# Editing a minibinder against a Paracoccaceae response regulatory domain-containing protein

The target is a response regulatory domain-containing protein from Paracoccaceae.

Target sequence: MRFLLIEPSTVASIDLECILEDLGHTVTAVAVSKRRARQEWRRHRGAIDAAILNAEVANVSARPLIDALNRRGISCAVANAGEKPFTPARVAEMVQRLRAV

Starting binder sequence: SAEELKKKLKKQIDELKERVKKLIEKGIDVGDKKGAIDVLDRRLNRLIEAGDKDEEKLESIERLVNRLKSIISQVEKEN

The two are predicted to dock like this:
């Protein structure tokens, strides 16, 4: 799958991108905020299959963004604090949840 | 070649480490950028030690190094 990462941490986003690529996926864009995520999705229209959102970004005010992504056929997963540090197993489980739709 | 790319990336990562070290010595907050460099360094070192010749993995590291160069350049410009 081709991913949009919504992650404010530089180290976490690089770590997650490396793991996703090891699992056979690609990262189309990384956004540090909800606003940047809207810009990146518009810029990369049609090149994003799924999104992973940092839990701190994925609060109640993030619902409109998640709904907008879902309307575009982009499945969303929230990366909770317990899933950090990222491991291949944790990321693979997260990806499997996205595919269960 | 994979061996030429490994050497190039190792040099670039070492240069990023020195740039961040200088920012820290100036008292500039680099946030998690040092940790991000260390992630890429560890990933490249694992490929080197394993003798891995997968150019797609090396090209991925190259893209991430280039992204980190841009981020660090912005920190340098702001300070």
């Amino acid at each position: 799958m081709r991913f949009l990462l919504i992650e404010p941490s530089t180290v976490a986003s690089i770590d997650l991108e490396c793991i996703l690529e090891d699992l056979g996926h690609t990262v189309t864009a990384v956004a540090v905020s909800k606003r940047r995520a809207r810009q990146e999705w518009r810029r990369h229209r049609g090149a994003i299959d799924a999104a992973i959102l940092n839990a701190e970004v994925a609060n109640v005010s993030a619902r409109p963004l998640i709904d907008a992504l879902n309307r575009r056929g982009i499945s969303c997963a929230v990366a909770n604090a317990g899933e950090k540090p990222f491991t291949p197993a944790r990321v693979a489980e997260m990806v499997q949840r996205l595919r269960a739709v | 070649s994979a061996e030429e790319l490994k050497k190039k990336l190792k040099k670039q990562i070492d240069e990023l480490k020195e740039r961040v070290k200088k920012l820290i010595e100036k008292g500039i907050d680099v946030g998690d950028k040092k940790g991000a460099i260390d992630v890429l360094d560890r990933r490249l070192n694992r490929l080197i030690e394993a003798g891995d010749k997968d150019e797609e993995k090396l090209e991925s590291i190259e893209r991430l190094v280039n992204r980190l160069k841009s981020i660090i350049s912005q920190v340098e410009k702001e300070n």

Every structure and every effect on binding described here is computed, not measured.

## Variant 1: L64K

L64K seems to enhance predicted affinity. On the binder's third helix, L64 rests against the target's I14 and E17. The lysine lies along target E17 and C18 and forms salt bridges with E17 and E21. It probably suits this acidic patch because its carbon chain still provides packing while its charged tip pairs with the glutamates. The edit is carried forward.

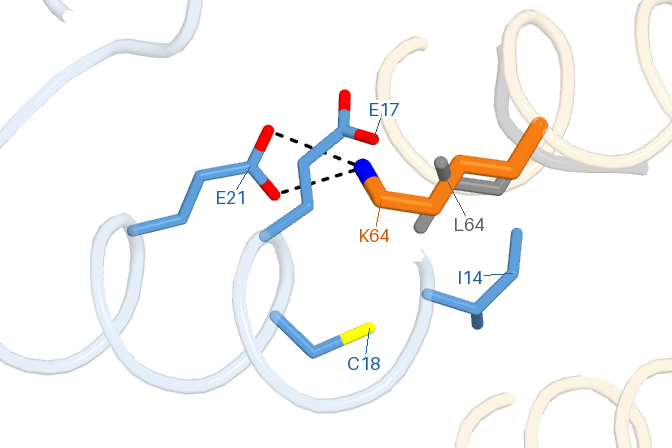
L64K near target I14, E17, C18 and E21, with the old side chain in gray, the new one in orange and target residues in blue. Here and below, any dashes link polar atoms that lie close in one sampled model; a bond that most other predictions lack is treated as absent in the text.

## Variant 2: D32E and R67K

Predicted binding to the target after D32E and R67K: sharply reduced. D32, on the binder's second helix, hydrogen-bonds to target S9 and to the backbone of T10 and V11. Glutamate, one carbon longer, keeps the S9 bond but loses those to the backbone. On the third helix, R67 pairs with target E17 and lies against V30, whereas lysine finds no lasting partner. Both edits preserve charge, which suggests that side-chain geometry matters, though their effects cannot be separated. Neither is kept.

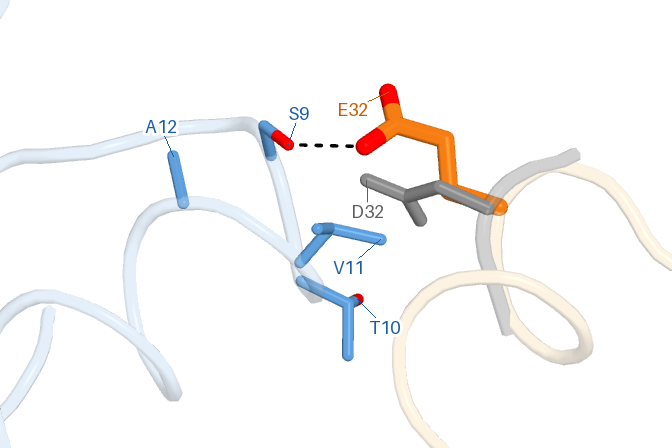
D32E beside target S9, T10, V11 and A12.

## Variant 3: E78A

If the binder undergoes E78A, its complex with the target is predicted to form about as readily as that of the best design so far. Position 78 lies near the end of the binder's third helix, where neither glutamate nor alanine keeps in contact with the target. That probably explains why removing the charge matters so little. E78 stays.

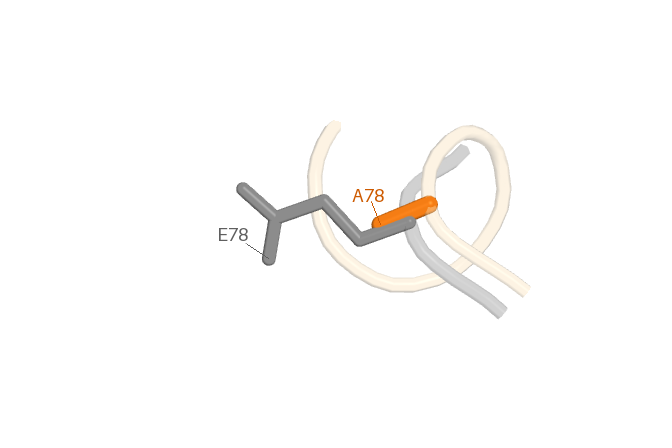
E78A, with no target residue near enough to be drawn.

## Variant 4: I24K and G35Q

Swap in I24K and G35Q and the design ends up a stronger binder in the prediction. G35, on the binder's second helix, only grazes target V11, and glutamine supplies a side chain that settles against it. Position 24, on the first helix, makes no sustained target contact before or after. The added packing is the more visible explanation, but neither edit is tested alone. Both are carried forward.

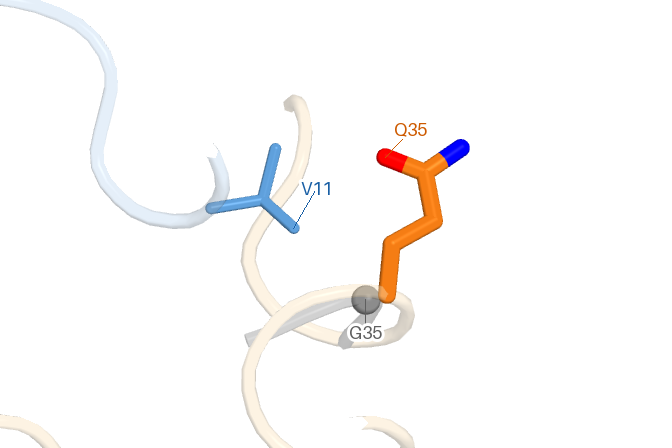
G35Q next to target V11.

## Variant 5: D32V and A36Y

Together, D32V and A36Y seem to diminish predicted affinity greatly. The binder can no longer be placed reliably on the target, so its new contacts are unknown. Valine cannot make the side-chain hydrogen bonds that binder D32 offers target S9, T10 and V11. Tyrosine may also be too large for the spot where binder A36 fits against T10 and V11. Both edits are dropped.

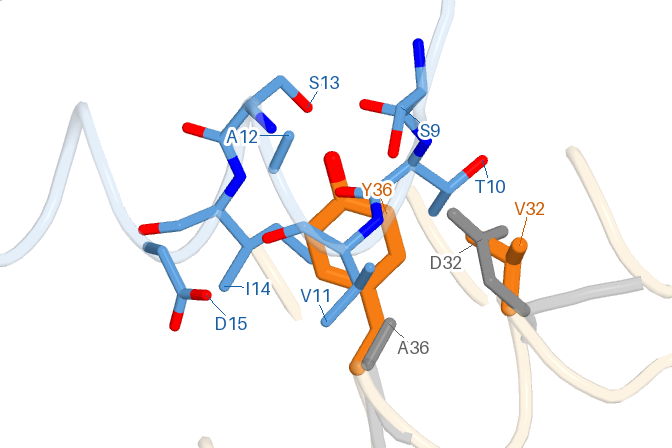
D32V and A36Y laid onto the earlier design's pose, with target residues S9 through D15.

## Variant 6: Q35R and A36E

Computed binding to the target after Q35R and A36E: much reduced. In the best design so far, binder Q35 and A36 both lean on target V11, and A36 also meets T10. The variant has no dependable bound arrangement. Long, charged side chains may be a poor match for these small, uncharged target residues, although either edit could be responsible. Neither is retained.

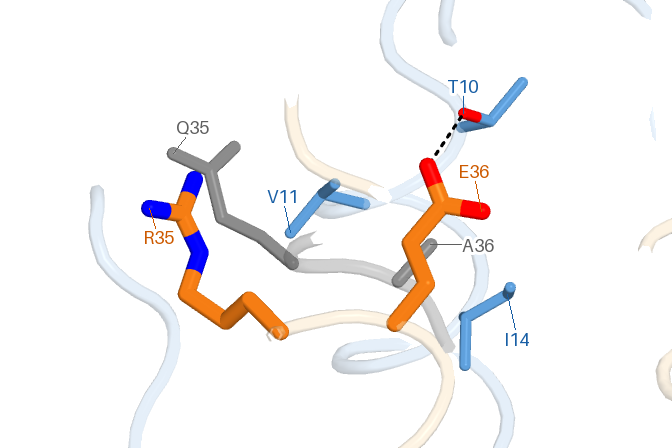
Q35R and A36E with target T10, V11 and I14.

## Variant 7: G31E and S60A

If the binder undergoes G31E and S60A, its complex with the target is expected to form more readily. S60, on the binder's third helix, hydrogen-bonds to target E21, which alanine merely brushes. Position 31, on the second helix, has no stable target contact in either form.

Elsewhere, binder D32 gains packing against target S9 and a further hydrogen bond to T10, while giving up its packing against V11. Binder K64 now lies against target I14, and binder L68 ceases to. A small shift in how the binder sits may account for the gain, since contacts at the edited positions do not. Both edits are carried forward.

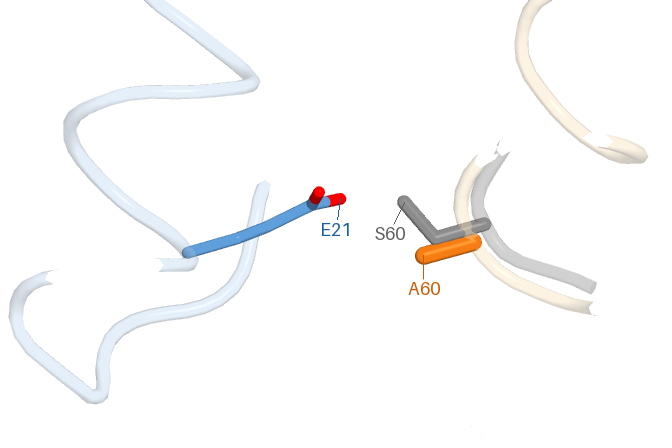
S60A beside target E21.

## Variant 8: R63K and L68N

Swap in R63K and L68N and the design is predicted to be a far weaker binder. Both positions are on the binder's third helix. R63 forms a salt bridge with target E21, while lysine turns to target E17 and the backbone of V27. L68 skims target T10, and asparagine only skims T10 and I14. Losing the E21 pairing or placing a polar group near the hydrophobic I14 could each be costly. The pair is discarded.

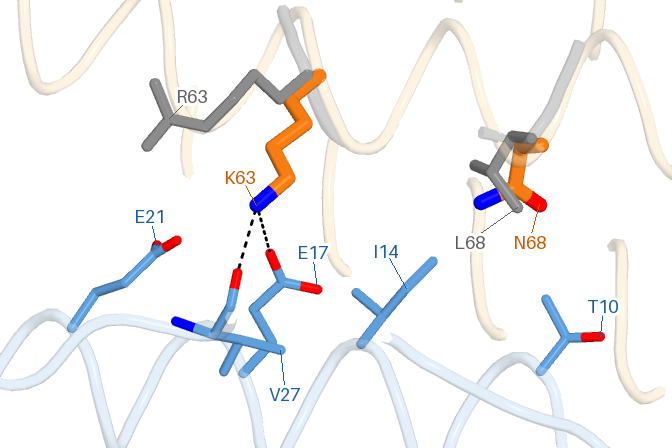
R63K and L68N among target T10, I14, E17, E21 and V27.

## Variant 9: D32I and I71V

D32I with I71V seems to lower computed affinity steeply. Isoleucine at binder position 32 touches target V11 but makes none of aspartate's hydrogen bonds. Position 71, on the third helix, only grazes target T10 either way.

Binder Q35 also loses its packing on target V11, and binder A36 its packing on T10. The salt bridge to target E21 passes from binder R63 to R43, which also bonds to the backbone of target C18. The missing D32 bonds are the likeliest cause, though that edit is not isolated. Neither edit is kept.

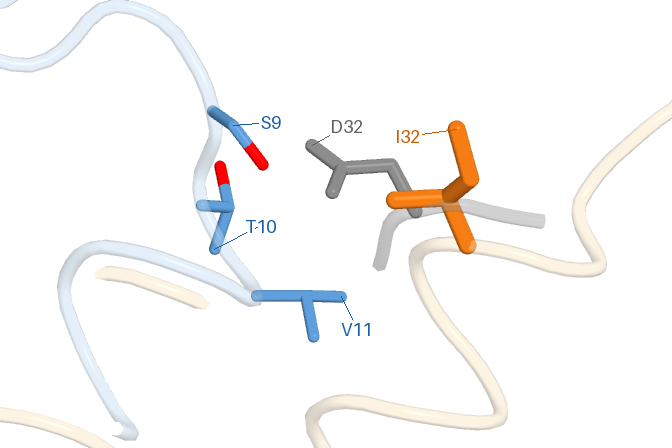
D32I with target S9, T10 and V11.

## Variant 10: A36S and L68D

Modelled binding to the target after A36S and L68D: greatly reduced. Beforehand, binder A36 nestles against target T10 and V11, and binder L68 lightly touches T10. Afterwards, the binder's position is too uncertain to assign contacts. Both edits make a nonpolar side chain polar, and aspartate may also be unwelcome near an acidic target helix. The best design so far is unchanged.

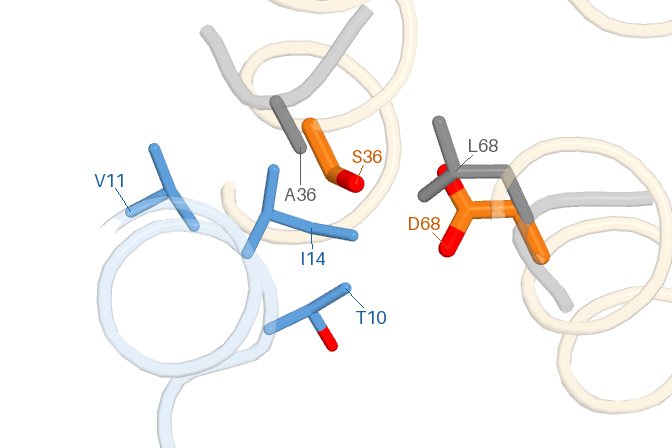
A36S and L68D near target T10, V11 and I14.

## Variant 11: A36F and I71V

If the binder undergoes A36F and I71V, the complex is predicted to form much less readily. No trustworthy placement emerges. I71V trims a binder residue that hardly reaches target T10, whereas A36F puts an aromatic ring where a methyl group meets T10 and V11. Crowding at position 36 is plausible, but this pair cannot establish it. Both edits are set aside.

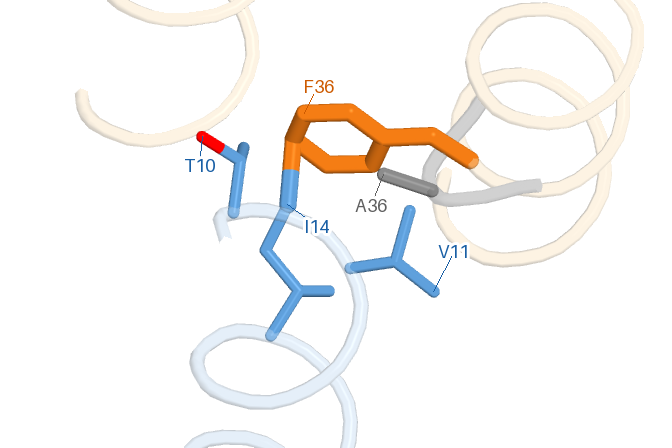
A36F with target T10, V11 and I14.

## Variant 12: A36Y

Swap in A36Y alone and the design ends up a much weaker binder in the model. It has no well-defined position on the target, as in variant 5, so tyrosine is enough to cause that loss even with binder D32 intact. The likely reason is that the second helix approaches target T10 and V11 too closely to admit a ring. A36 stays.

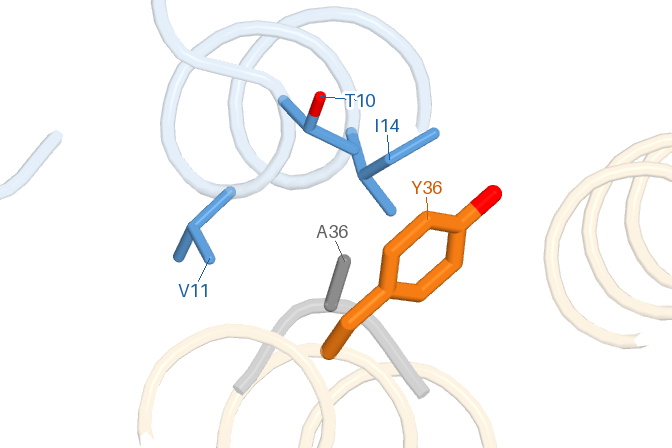
A36Y beside target T10, V11 and I14.

## Variant 13: R67Q

R67Q seems to diminish predicted affinity severely. Binder R67 makes a salt bridge with target E17 and rests on V30, in a target strand. With glutamine, the bound arrangement is unresolved. Being shorter and neutral, glutamine cannot supply the salt bridge and may not reach V30. Since lysine also loses these contacts in variant 2, the site appears to favor arginine's reach and shape as well as its charge. R67 stays.

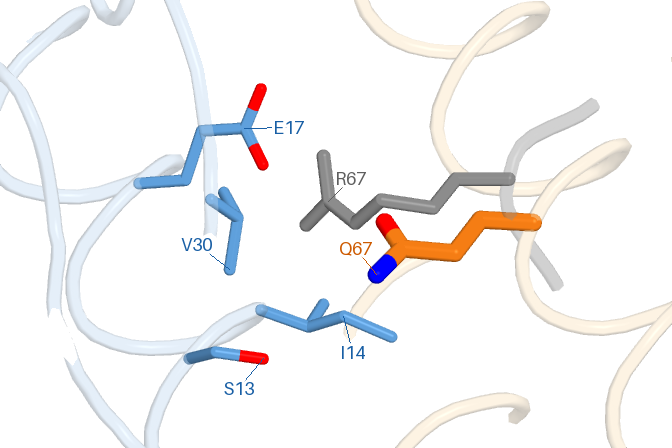
R67Q with target S13, I14, E17 and V30.

## Variant 14: A36S

Predicted binding to the target after A36S alone: much reduced. Serine loses alanine's snug fit against target T10 and V11, retaining only a faint touch on V11. Nearby, binder D32 loses its contacts with target S9 and its bond to the T10 backbone.

New contacts do not compensate: D32 packs against target V11, binder R43 pairs with target E21, and binder R67 hydrogen-bonds to target S13. Even an added hydroxyl apparently unsettles this tight spot, consistent with the losses in variants carrying larger residues here. The edit is dropped.

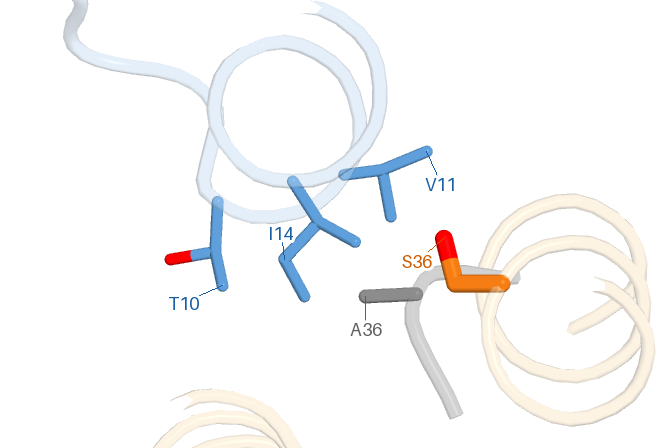
A36S near target T10, V11 and I14.

## Variant 15: D32I and V39Y

If the binder undergoes D32I and V39Y, its complex is expected to form far less readily. The modelled placement is too doubtful to read contacts from. Isoleucine removes the carboxylate that bonds to target S9, T10 and V11, and tyrosine adds bulk where V39, on the binder's second helix, meets target I14. Because D32I also accompanies a large loss in variant 9, this says little about V39Y itself. Neither is kept.

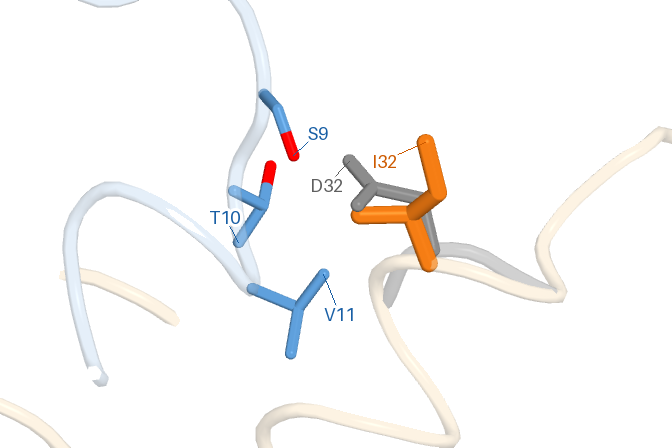
D32I laid onto the earlier design's pose, beside target S9, T10 and V11.

## Variant 16: D32Y

Swap in D32Y and the design becomes a far weaker binder by prediction. Tyrosine lies against target V11 but replaces none of aspartate's hydrogen bonds. Binder A36 comes away from target T10, binder V39 from target I14, and binder R63 from target E21, although binder L68 regains I14. This single edit suggests that aspartate helps position the whole binder, a job that aromatic packing does not do. D32 stays.

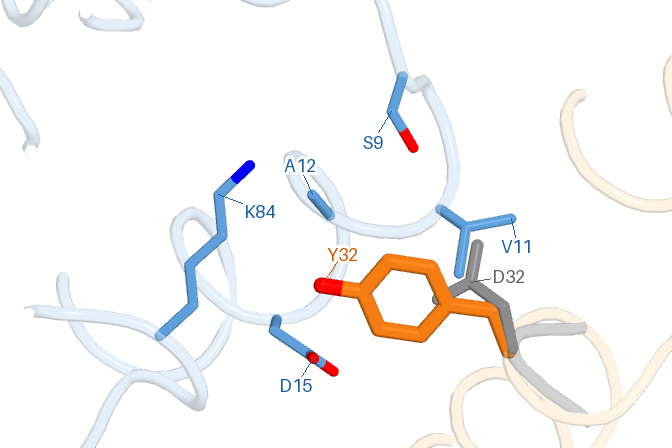
D32Y, with the old binder laid onto the new pose, near target S9, V11, A12, D15 and K84.

## Variant 17: R63V and R67Y

R63V and R67Y together seem to weaken computed affinity greatly. Valine loses the salt bridge to target E21 and finds no other lasting contact. Tyrosine still rests on target V30 but cannot form the salt bridge to E17. Binder K64 also loses its bridge to E17, and binder V39 its packing against target I14. Covering V30 is apparently not enough once these charge pairs are gone. Both edits are discarded.

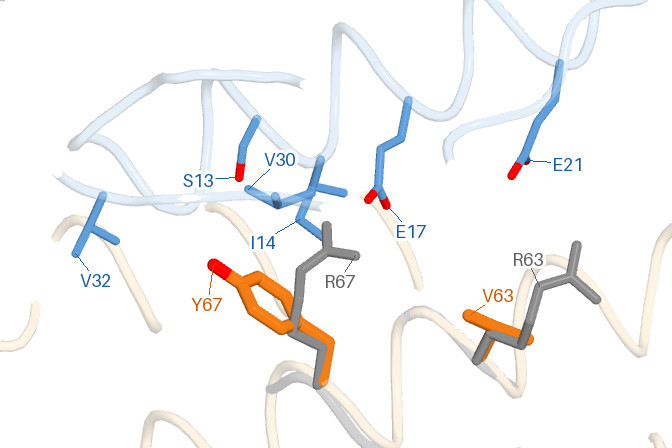
R63V and R67Y with target S13, I14, E17, E21, V30 and V32.

## The best design and what this target wants

The best design overall is variant 7, which carries I24K, G31E, G35Q, S60A and L64K. It is predicted to bind far better than the starting design, and its interface is modelled with confidence.

Final binder sequence: SAEELKKKLKKQIDELKERVKKLKEKGIDVEDKKQAIDVLDRRLNRLIEAGDKDEEKLEAIERKVNRLKSIISQVEKEN

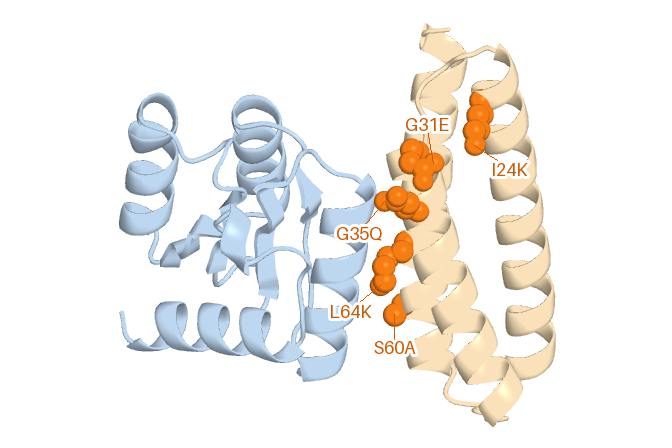
The final complex, with the target in pale blue, the binder in pale orange and side chains that differ from the start as orange spheres.

On the binder's second helix, the predictions favor a close fit around target S9, T10 and V11. That means aspartate at 32 for hydrogen bonds, including those to the backbone, and a small, nonpolar alanine at 36. Q35 adds packing against target V11, though its benefit is seen only together with I24K. Binder V39 and L40 give hydrophobic cover to target I14, while binder R43 lies on target C18 and pairs with D22. These last roles are inferred from contacts alone.

On the third helix, the predictions favor long, positively charged side chains facing target E17 and E21: arginine at 63, lysine at 64 and arginine at 67. The evidence is most direct at 64 and 67, where single edits are tested.

The predictions disfavor replacing binder D32, adding bulk or polarity at 36, and removing the charges that meet the target's glutamates. Even swaps that preserve charge deserve caution, since the variants containing D32E, R63K or R67K are predicted to bind much more weakly.